# Mutations in a helical minibinder directed at a Marchantiales DM2 domain-containing protein

Target, a DM2 domain-containing protein from Marchantiales: MVLPAVKAAAAAAAKAAKKAAPKVPKAPGAVGSHGLTKAFTVSPALKKFVGTAEISRTETMKKLWAYIKDKNLQDPMAKREIVCDETLKQLFPEKERINFLEIPRLLSAHFPKKGQS

Starting minibinder, 92 residues: SKKKKKKKEEEEEEEIEDEIEDKILKKIMSLQLQSIYLEDEIKSSKGSEEAKKERAEYMKMAKKVEKKKKKYMKMLRMLWKLRRLRKKKKKN

Predicted structure:
């Protein structure tokens, strides 16, 4: 038995994702988000992970998520939790588990700082 | 057999649900990246009159990004809850 709410939610999410894709031609983010798509020289640890010395935050997120999915690192009992393997532990020292929402901030440590407070 | 056909249909449904989940997760992560970028721009802005106007615009954008992120988070939590209930029902 398929719950109508699940189908409605799934259809809405797919439709929203499809809508976003056709409208994305303007910019990956809003105006003023060039820092997200601009390539920067990254830390040695991130360079090892992505295979290049320069990469953007958006491209890094794509590669990282693909890795997490490929290696099945999401906790099946708590899907918002990522169980760090040895590779991810080199990117995120002292982290056995991370919430997927933490990833963008944790990645910022591997990119050049913009400046001070 | 009918049993084999039913299993194939369930596998196809799970693949579709996996794709939708993945798209929602990717969208949430993109919005989180935007939120952090805007947060950093707001923190680094100075007190000049022009910087204050830019800061206000960034704060407005950040509010929109957070609202959208909450919407997709609700969809994701709902999807995970319903997928969990389906698996439990299949086991019983």
């Amino acid at each position: 038995m398929v719950l109508p709410a699940v189908k409605a939610a799934a259809a809405a999410a797919a439709k929203a994702a499809k809508k976003a894709a056709p409208k994305v031609p303007k910019a990956p983010g809003a105006v003023g988000s060039h820092g997200l798509t601009k390539a920067f020289t990254v830390s040695p640890a991130l360079k090892k992970f992505v295979g290049t010395a320069e990469i953007s935050r958006t491209e890094t997120m794509k590669k990282l998520w693909a890795y997490i999915k490929d290696k099945n690192l999401q906790d099946p009992m708590a899907k918002r939790e990522i169980v760090c393997d040895e590779t991810l532990k080199q990117l995120f020292p002292e982290k056995e588990r991370i919430n997927f929402l933490e990833i963008p901030r944790l990645l910022s440590a591997h990119f050049p700082k913009k400046g001070q407070s | 057999s009918k049993k084999k056909k039913k299993k194939k249909e369930e596998e196809e449904e799970e693949e579709i649900e996996d794709e939708i989940e993945d798209k929602i997760l990717k969208k949430i992560m993109s919005l989180q990246l935007q939120s952090i970028y805007l947060e950093d721009e707001i923190k680094s802005s100075k007190g000049s009159e022009e910087a204050k106007k830019e800061r206000a615009e960034y704060m407005k954008m950040a509010k929109k990004v957070e609202k959208k992120k909450k919407k997709y988070m609700k969809m994701l939590r709902m999807l995970w809850k319903l997928r969990r209930l389906r698996k439990k029902k299949k086991k019983n």

All structures and binding outcomes described here are computed, and none comes from an experiment.

The site on the target is mostly helical. Leu36, Met61, Trp65, Phe100, Leu101 and Pro104 provide nonpolar surface, bordered by the basic side chains of Arg57, Lys69, Lys79, Arg80, Arg105 and Lys114. The binder has two helices and makes most of its starting contacts through the first. Each candidate is made from, and compared with, the working design, meaning the best sequence up to that point. Mutations always refer to the binder.

## Asp22Ser and Lys43Tyr

Following Asp22Ser and Lys43Tyr, predicted binding is greatly reduced. Asp22, in the first helix, hydrogen-bonds to target Trp65 and both packs against and forms a salt bridge with target Lys69. Serine keeps only the hydrogen bond. Neither side chain at position 43 makes a lasting contact, so the lost charge pair is the likelier cause, although the mutations are not tested separately. The starting sequence remains the working design.

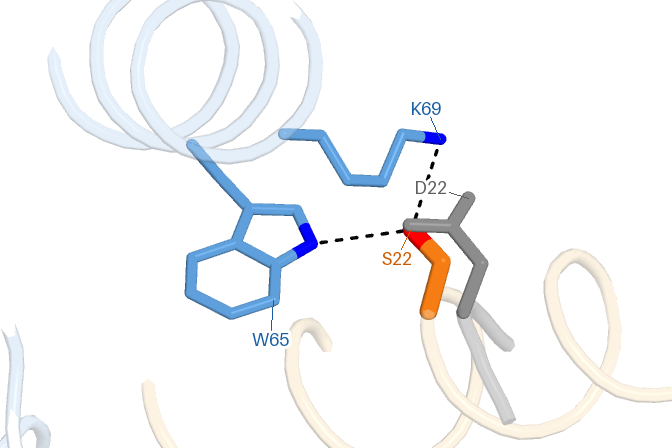
Asp22Ser beside target Trp65 and Lys69, with the old side chain in gray, the new one in orange and target residues in blue. These views use one predicted model apiece and draw its polar contacts as dashes; some don't hold up in repeat predictions, and the text doesn't count them.

## Leu33Lys and Ile36Gly

With Leu33Lys and Ile36Gly, modelled binding goes down sharply. In the first helix, Leu33 rests against target Leu36, Arg57, Thr58 and Pro104, while Ile36 covers target Pro104 and Arg105. The candidate cannot be placed reliably on the target, so its contacts are unknown. Lysine plausibly brings an unwelcome charge near target Arg57, and glycine removes a packing side chain and tends to destabilize helices. Either could be responsible, and neither is kept.

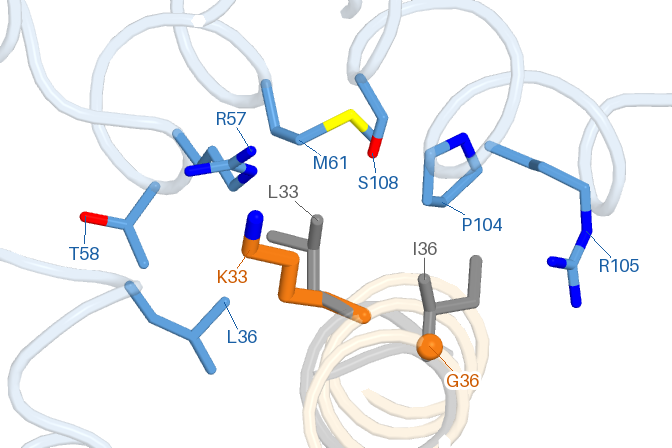
Leu33Lys and Ile36Gly laid onto the earlier pose, near target Leu36, Arg57, Thr58, Pro104 and Arg105.

## Leu82Phe and Arg86Lys

The Leu82Phe/Arg86Lys candidate's engagement with the target likely remains steady. Both positions lie in the second helix and have no persistent contact beforehand. The larger phenylalanine reaches target Val6, whereas Lys86 stays free. This added nonpolar contact appears to be worth little, and the working design is unchanged.

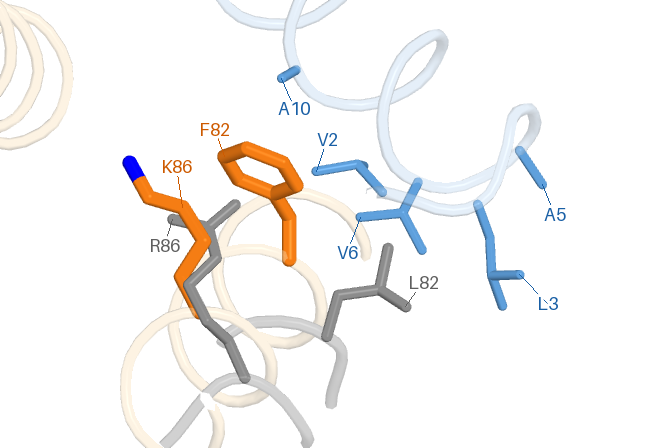
Leu82Phe and Arg86Lys near target Val2, Leu3 and Val6.

## Leu31Tyr and Met61Gln

For the Leu31Tyr/Met61Gln candidate, we would expect stronger binding than the working design's. Binder Met61, in the second helix, only grazes Val31 in a target loop, whereas glutamine packs against it. Position 31 of the first helix has no stable contact as either leucine or tyrosine. Elsewhere, binder Met29 gains contact with target Ile103. A polar amide may suit a loop with exposed backbone, but the benefit cannot be assigned to one mutation. Both are carried forward.

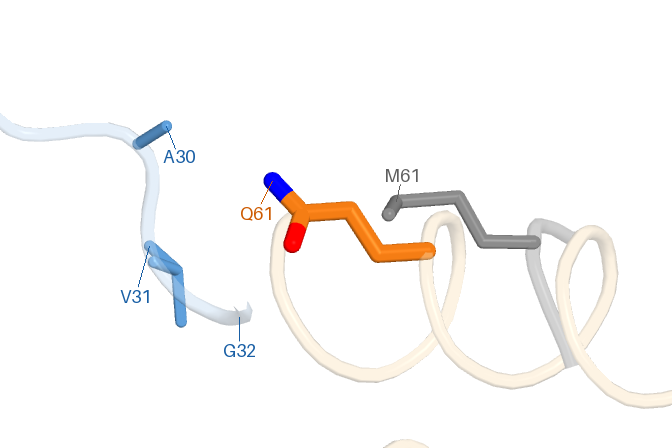
Met61Gln beside target Ala30, Val31 and Gly32.

## Lys26Glu and Met59Ile

After Lys26Glu and Met59Ile, binding is predicted to be reduced. Position 26 of the first helix packs on target Trp65 as either lysine or glutamate, and position 59 of the second helix stays off the target. The contacts therefore do not explain the decline. One possibility is that lysine's long, positively tipped chain suits the face of an indole ring better. The pair is discarded.

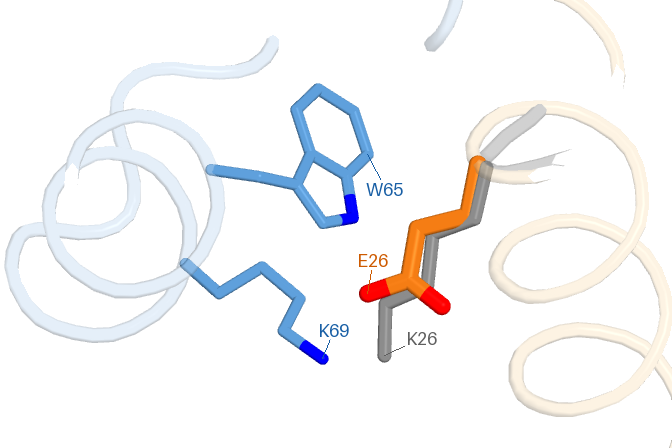
Lys26Glu beside target Trp65 and Lys69.

## Leu25Met

With Leu25Met alone, computed binding goes up. Methionine occupies the same place as leucine, between the first helix and target Trp65 and Phe100. Binder Glu21 regains a salt bridge to target Lys79 seen in the starting design, and binder Trp80 again packs on that lysine. Contacts from binder Ser44 to target Lys114 and from binder Leu82 to target Val6 lapse. The flexible, unbranched side chain may fit the aromatic rings better and let its neighbors settle. Met25 enters the working design.

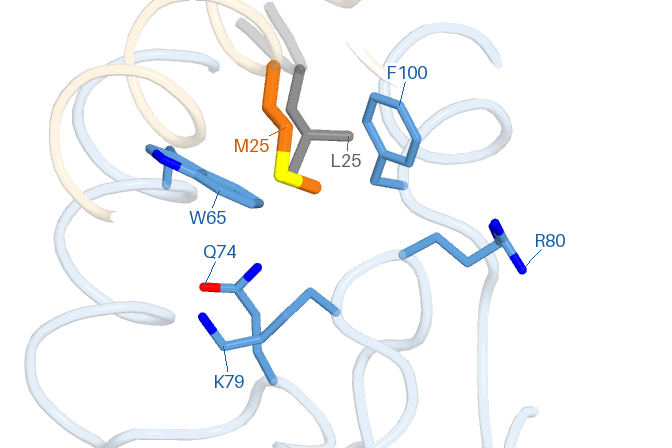
Leu25Met among target Trp65, Gln74, Lys79, Arg80 and Phe100.

## Met29Gln and Trp80Phe

The Met29Gln/Trp80Phe candidate's engagement with the target likely fades. Met29, in the first helix, packs on target Met61, Trp65, Phe100 and Ile103. Glutamine loses Ile103 but adds hydrogen bonds to Trp65 and the Phe100 backbone. In the second helix, Phe80 gives up tryptophan's contacts with target Lys79 and Arg80.

Binder Met25 and Leu76 pick up those respective target residues, but the Glu21 salt bridge, the Asp22 hydrogen bond and the Lys26 packing all disappear. A polar group may be poorly suited to this hydrophobic patch, though position 80 could also contribute. Neither mutation is retained.

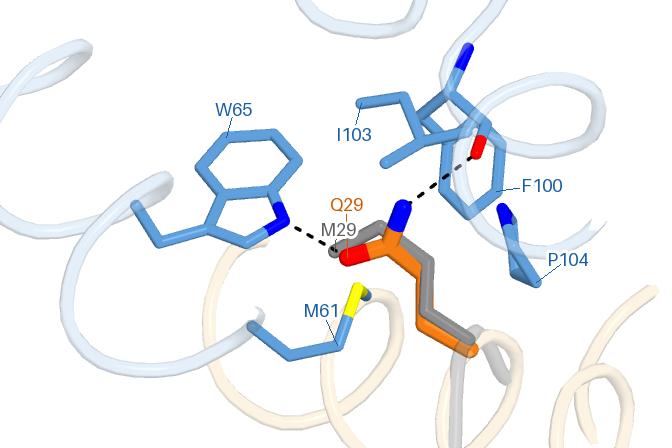
Met29Gln, with the old binder laid onto the new pose, among target Met61, Trp65, Phe100, Ile103 and Pro104.

## Glu21His

For Glu21His, we would expect binding weaker than that of the working design. Glu21, in the first helix, packs against target Lys79 and forms a salt bridge with it. Histidine preserves the packing without the charge pair. Since this is the only mutation, it points to the negative charge as the useful feature. Glu21 stays.

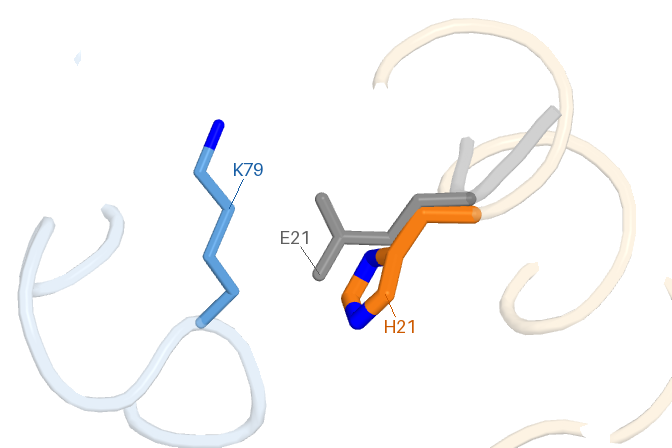
Glu21His beside target Lys79.

## Met29Tyr and Lys53Ile

Following Met29Tyr and Lys53Ile, modelled binding is reduced. Tyrosine retains target Met61 and Phe100, reaches Pro104 and hydrogen-bonds to the Phe100 backbone, but loses methionine's contacts with Trp65 and Ile103. Position 53, in the second helix, remains off the interface.

The binder shifts, bringing its Gln32 to the backbone of target Leu101 and its Met73 to target Phe100. Binder Glu21 leaves target Lys79, and Asp22 loses its hydrogen bond. The rigid ring probably fits less well than methionine, and, as with glutamine, new hydrogen bonding does not appear to compensate. The candidate is set aside.

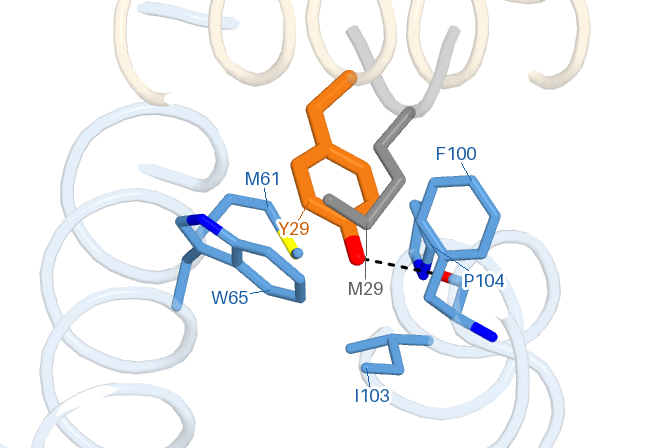
Met29Tyr among target Met61, Trp65, Phe100, Ile103 and Pro104.

## Asp18Asn and Ile24Ala

With Asp18Asn and Ile24Ala, predicted binding stays about level. In the working design, Asp18 of the first helix forms a salt bridge with target Lys79, which asparagine only brushes. Position 24 has no lasting contact before or after. This bridge seems dispensable, perhaps because binder Glu21 already pairs with the same lysine. The working design stands.

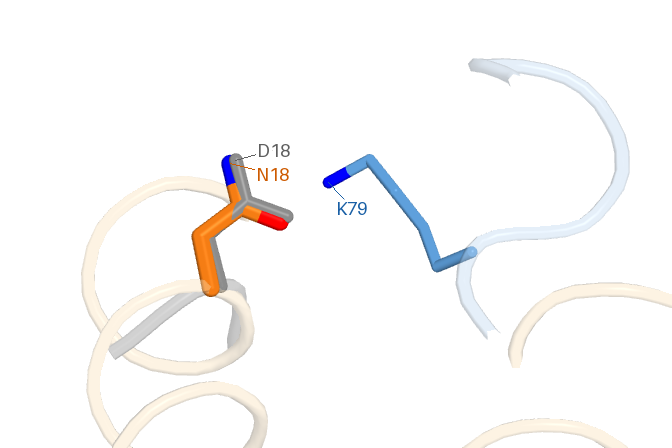
Asp18Asn near target Lys79, with the old binder laid onto the new pose.

## Tyr37Glu and Glu54Lys

The Tyr37Glu/Glu54Lys candidate's engagement with the target likely holds steady. Tyr37, in the first helix, lies on target Gly32, Gly35 and Leu36. Glutamate loses Gly35 but forms a salt bridge with target Lys114, while position 54 of the second helix stays clear. Binder Lys27, Leu33 and Leu82 also gain contacts with target Ala20, Met61 and Val6, respectively. These gains may simply offset the loss of the ring, and the mutations are not adopted.

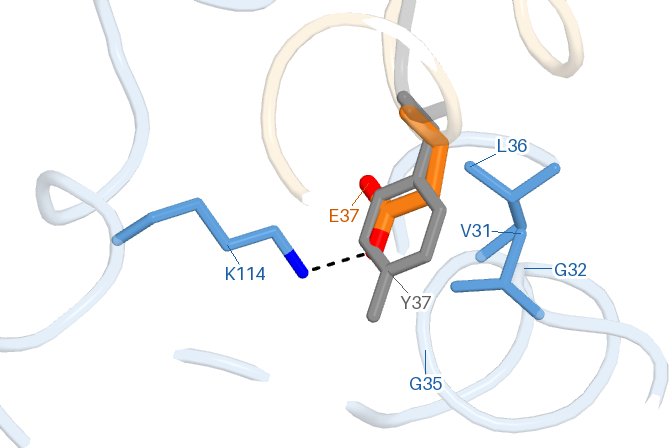
Tyr37Glu near target Gly32, Gly35, Leu36 and Lys114, with the old binder laid onto the new pose.

## Asp18Trp and Lys26Val

For the Asp18Trp/Lys26Val candidate, we would expect weaker binding than the working design's. Trp18 replaces a salt bridge to target Lys79 with packing, and Val26, like lysine, touches target Trp65. Binder Met29 gains target Pro104, but the Glu21 salt bridge and the Trp80 contact with target Lys79 are lost. Because asparagine is tolerated at position 18, the missing charge is an unlikely explanation by itself. Tryptophan may crowd the lysine, or valine, a poor helix former, may serve less well at position 26. Both are dropped.

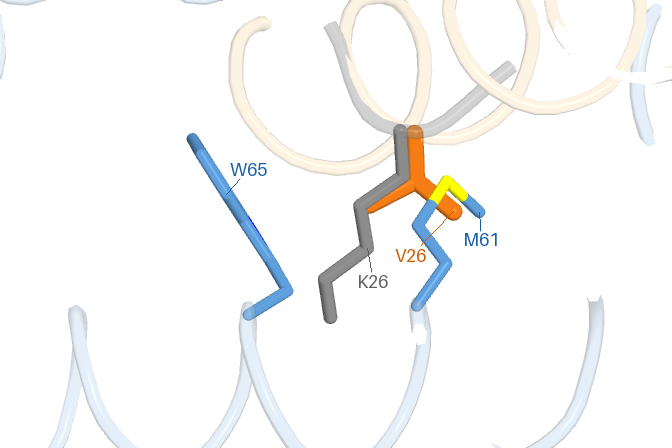
Lys26Val near target Met61 and Trp65, with the old binder laid onto the new pose.

## Glu50Lys and Glu54Lys

After Glu50Lys and Glu54Lys, computed binding is essentially unaltered. Neither of these second-helix positions contacts the target persistently, whichever charge it carries. Distance from the interface probably explains why the reversals are tolerated against such a basic target. The working design keeps both glutamates.

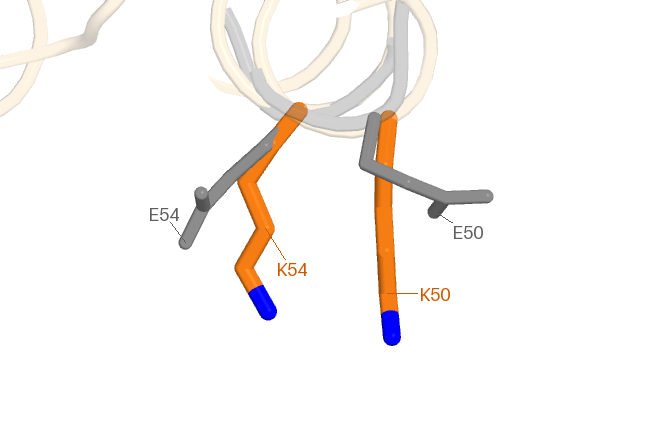
Glu50Lys and Glu54Lys, with the old binder laid onto the new pose and no target residue close enough to be drawn.

## Met25Tyr and Trp80Asn

With Met25Tyr and Trp80Asn, predicted binding stays roughly where it is. Tyr25 keeps methionine's contacts with target Trp65 and Phe100 and extends to target Lys79 and Arg80, which position 80 releases on becoming asparagine. The pose shifts, with binder Gln32 engaging target Leu101 and binder Tyr72 hydrogen-bonding to the backbone of target Ala16. Binder Glu21 no longer packs on target Lys79, nor binder Ile36 on target Pro104. Tyrosine may be standing in for the missing tryptophan. The pair is not carried forward.

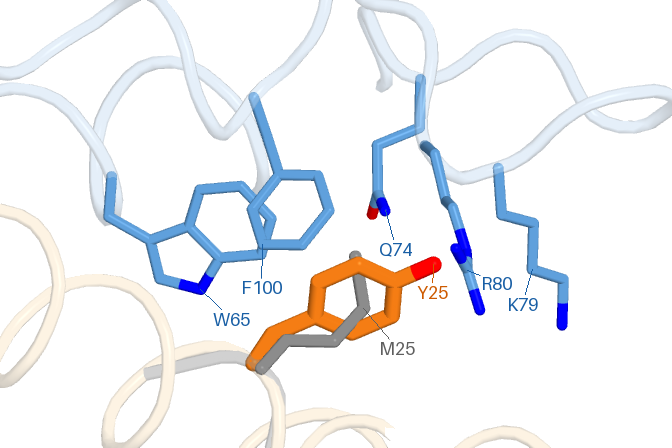
Met25Tyr among target Trp65, Lys79, Arg80 and Phe100, with the old binder laid onto the new pose.

## Gln32Leu and Glu39Lys

The Gln32Leu/Glu39Lys candidate's engagement with the target likely changes little. In the first helix, leucine keeps glutamine's contact with target Pro104 and adds target Leu101, and binder Met29 also reaches Pro104. Lys39 forfeits glutamate's salt bridge to target Arg105. Extra nonpolar packing may balance the lost charge pair, or both effects may be small. The working design is kept.

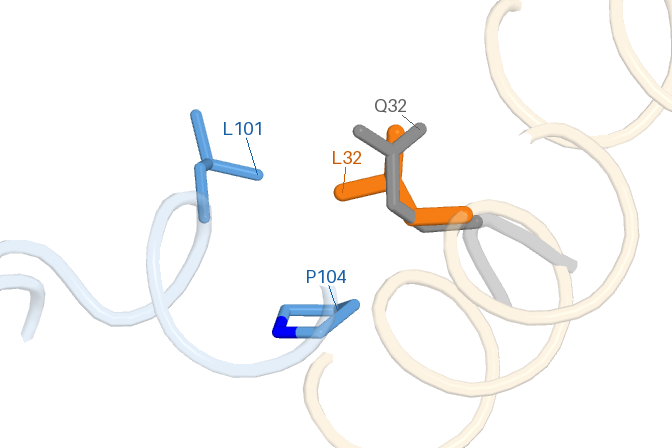
Gln32Leu beside target Leu101 and Pro104, with the old binder laid onto the new pose.

## Leu33Met and Trp80Glu

For the Leu33Met/Trp80Glu candidate, we would expect binding stronger than the working design's. The pose shifts, and Met33 retains leucine's contacts with target Leu36, Arg57 and Thr58 while exchanging target Pro104 for target Met61. Glu80 replaces tryptophan's packing on target Lys79 and Arg80 with a salt bridge to the arginine. A flexible nonpolar chain and a complementary charge are both plausible sources of the gain, but their effects are not separated. Both mutations are retained.

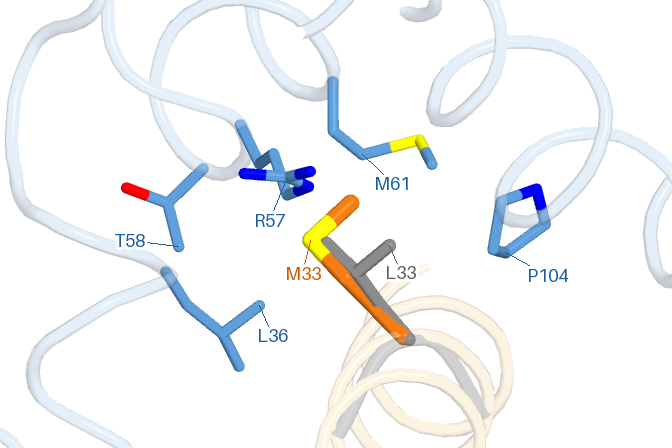
Leu33Met among target Leu36, Arg57, Thr58, Met61 and Pro104, with the old binder laid onto the new pose.

## Final design

The best design overall carries Leu25Met, Leu31Tyr, Leu33Met, Met61Gln and Trp80Glu: SKKKKKKKEEEEEEEIEDEIEDKIMKKIMSYQMQSIYLEDEIKSSKGSEEAKKERAEYMKQAKKVEKKKKKYMKMLRMLEKLRRLRKKKKKN

It is predicted to bind far better than the starting sequence, and its interface is modelled with confidence. In this pose, binder Tyr31 packs on target Pro22, and binder Gln61 hydrogen-bonds to the backbone of target Val31. Binder Glu9 and Glu13 pair with target Lys7, while the end of the second helix lies against target Val2, Leu3, Val6 and Ala9.

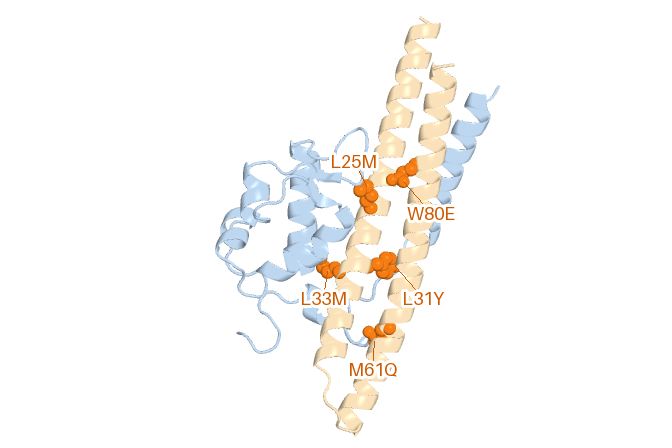
The final complex, with the target in pale blue, the binder in pale orange and side chains that differ from the start as orange spheres.

## What the predictions favor for this target

The predictions favor a first helix that presents flexible nonpolar side chains at binder positions 25, 29 and 33 to the surface formed by target Leu36, Met61, Trp65, Phe100 and Ile103. The best design has methionine at each, although only Met25 is tested alone. Ile36 extends this packing over target Pro104, and Lys26 is worth keeping against target Trp65.

Around this core, they favor acidic residues facing particular basic ones: binder Glu21 with target Lys79, binder Asp22 with target Lys69 and, less certainly, binder Glu80 with target Arg80. The salt bridges from binder positions 18 and 39 appear more negotiable. Gln61 against the target loop is favored in combination with Tyr31, while binder positions 50 and 54 tolerate either charge.

The predictions argue against removing the charge at binder position 21 or 22, placing glutamine or tyrosine at 29, and combining lysine at 33 with glycine at 36. Except at position 21, these cautions rest on paired mutations. Added contacts alone do not reliably improve predicted binding, particularly when the interactions with target Trp65 and Lys79 are disturbed.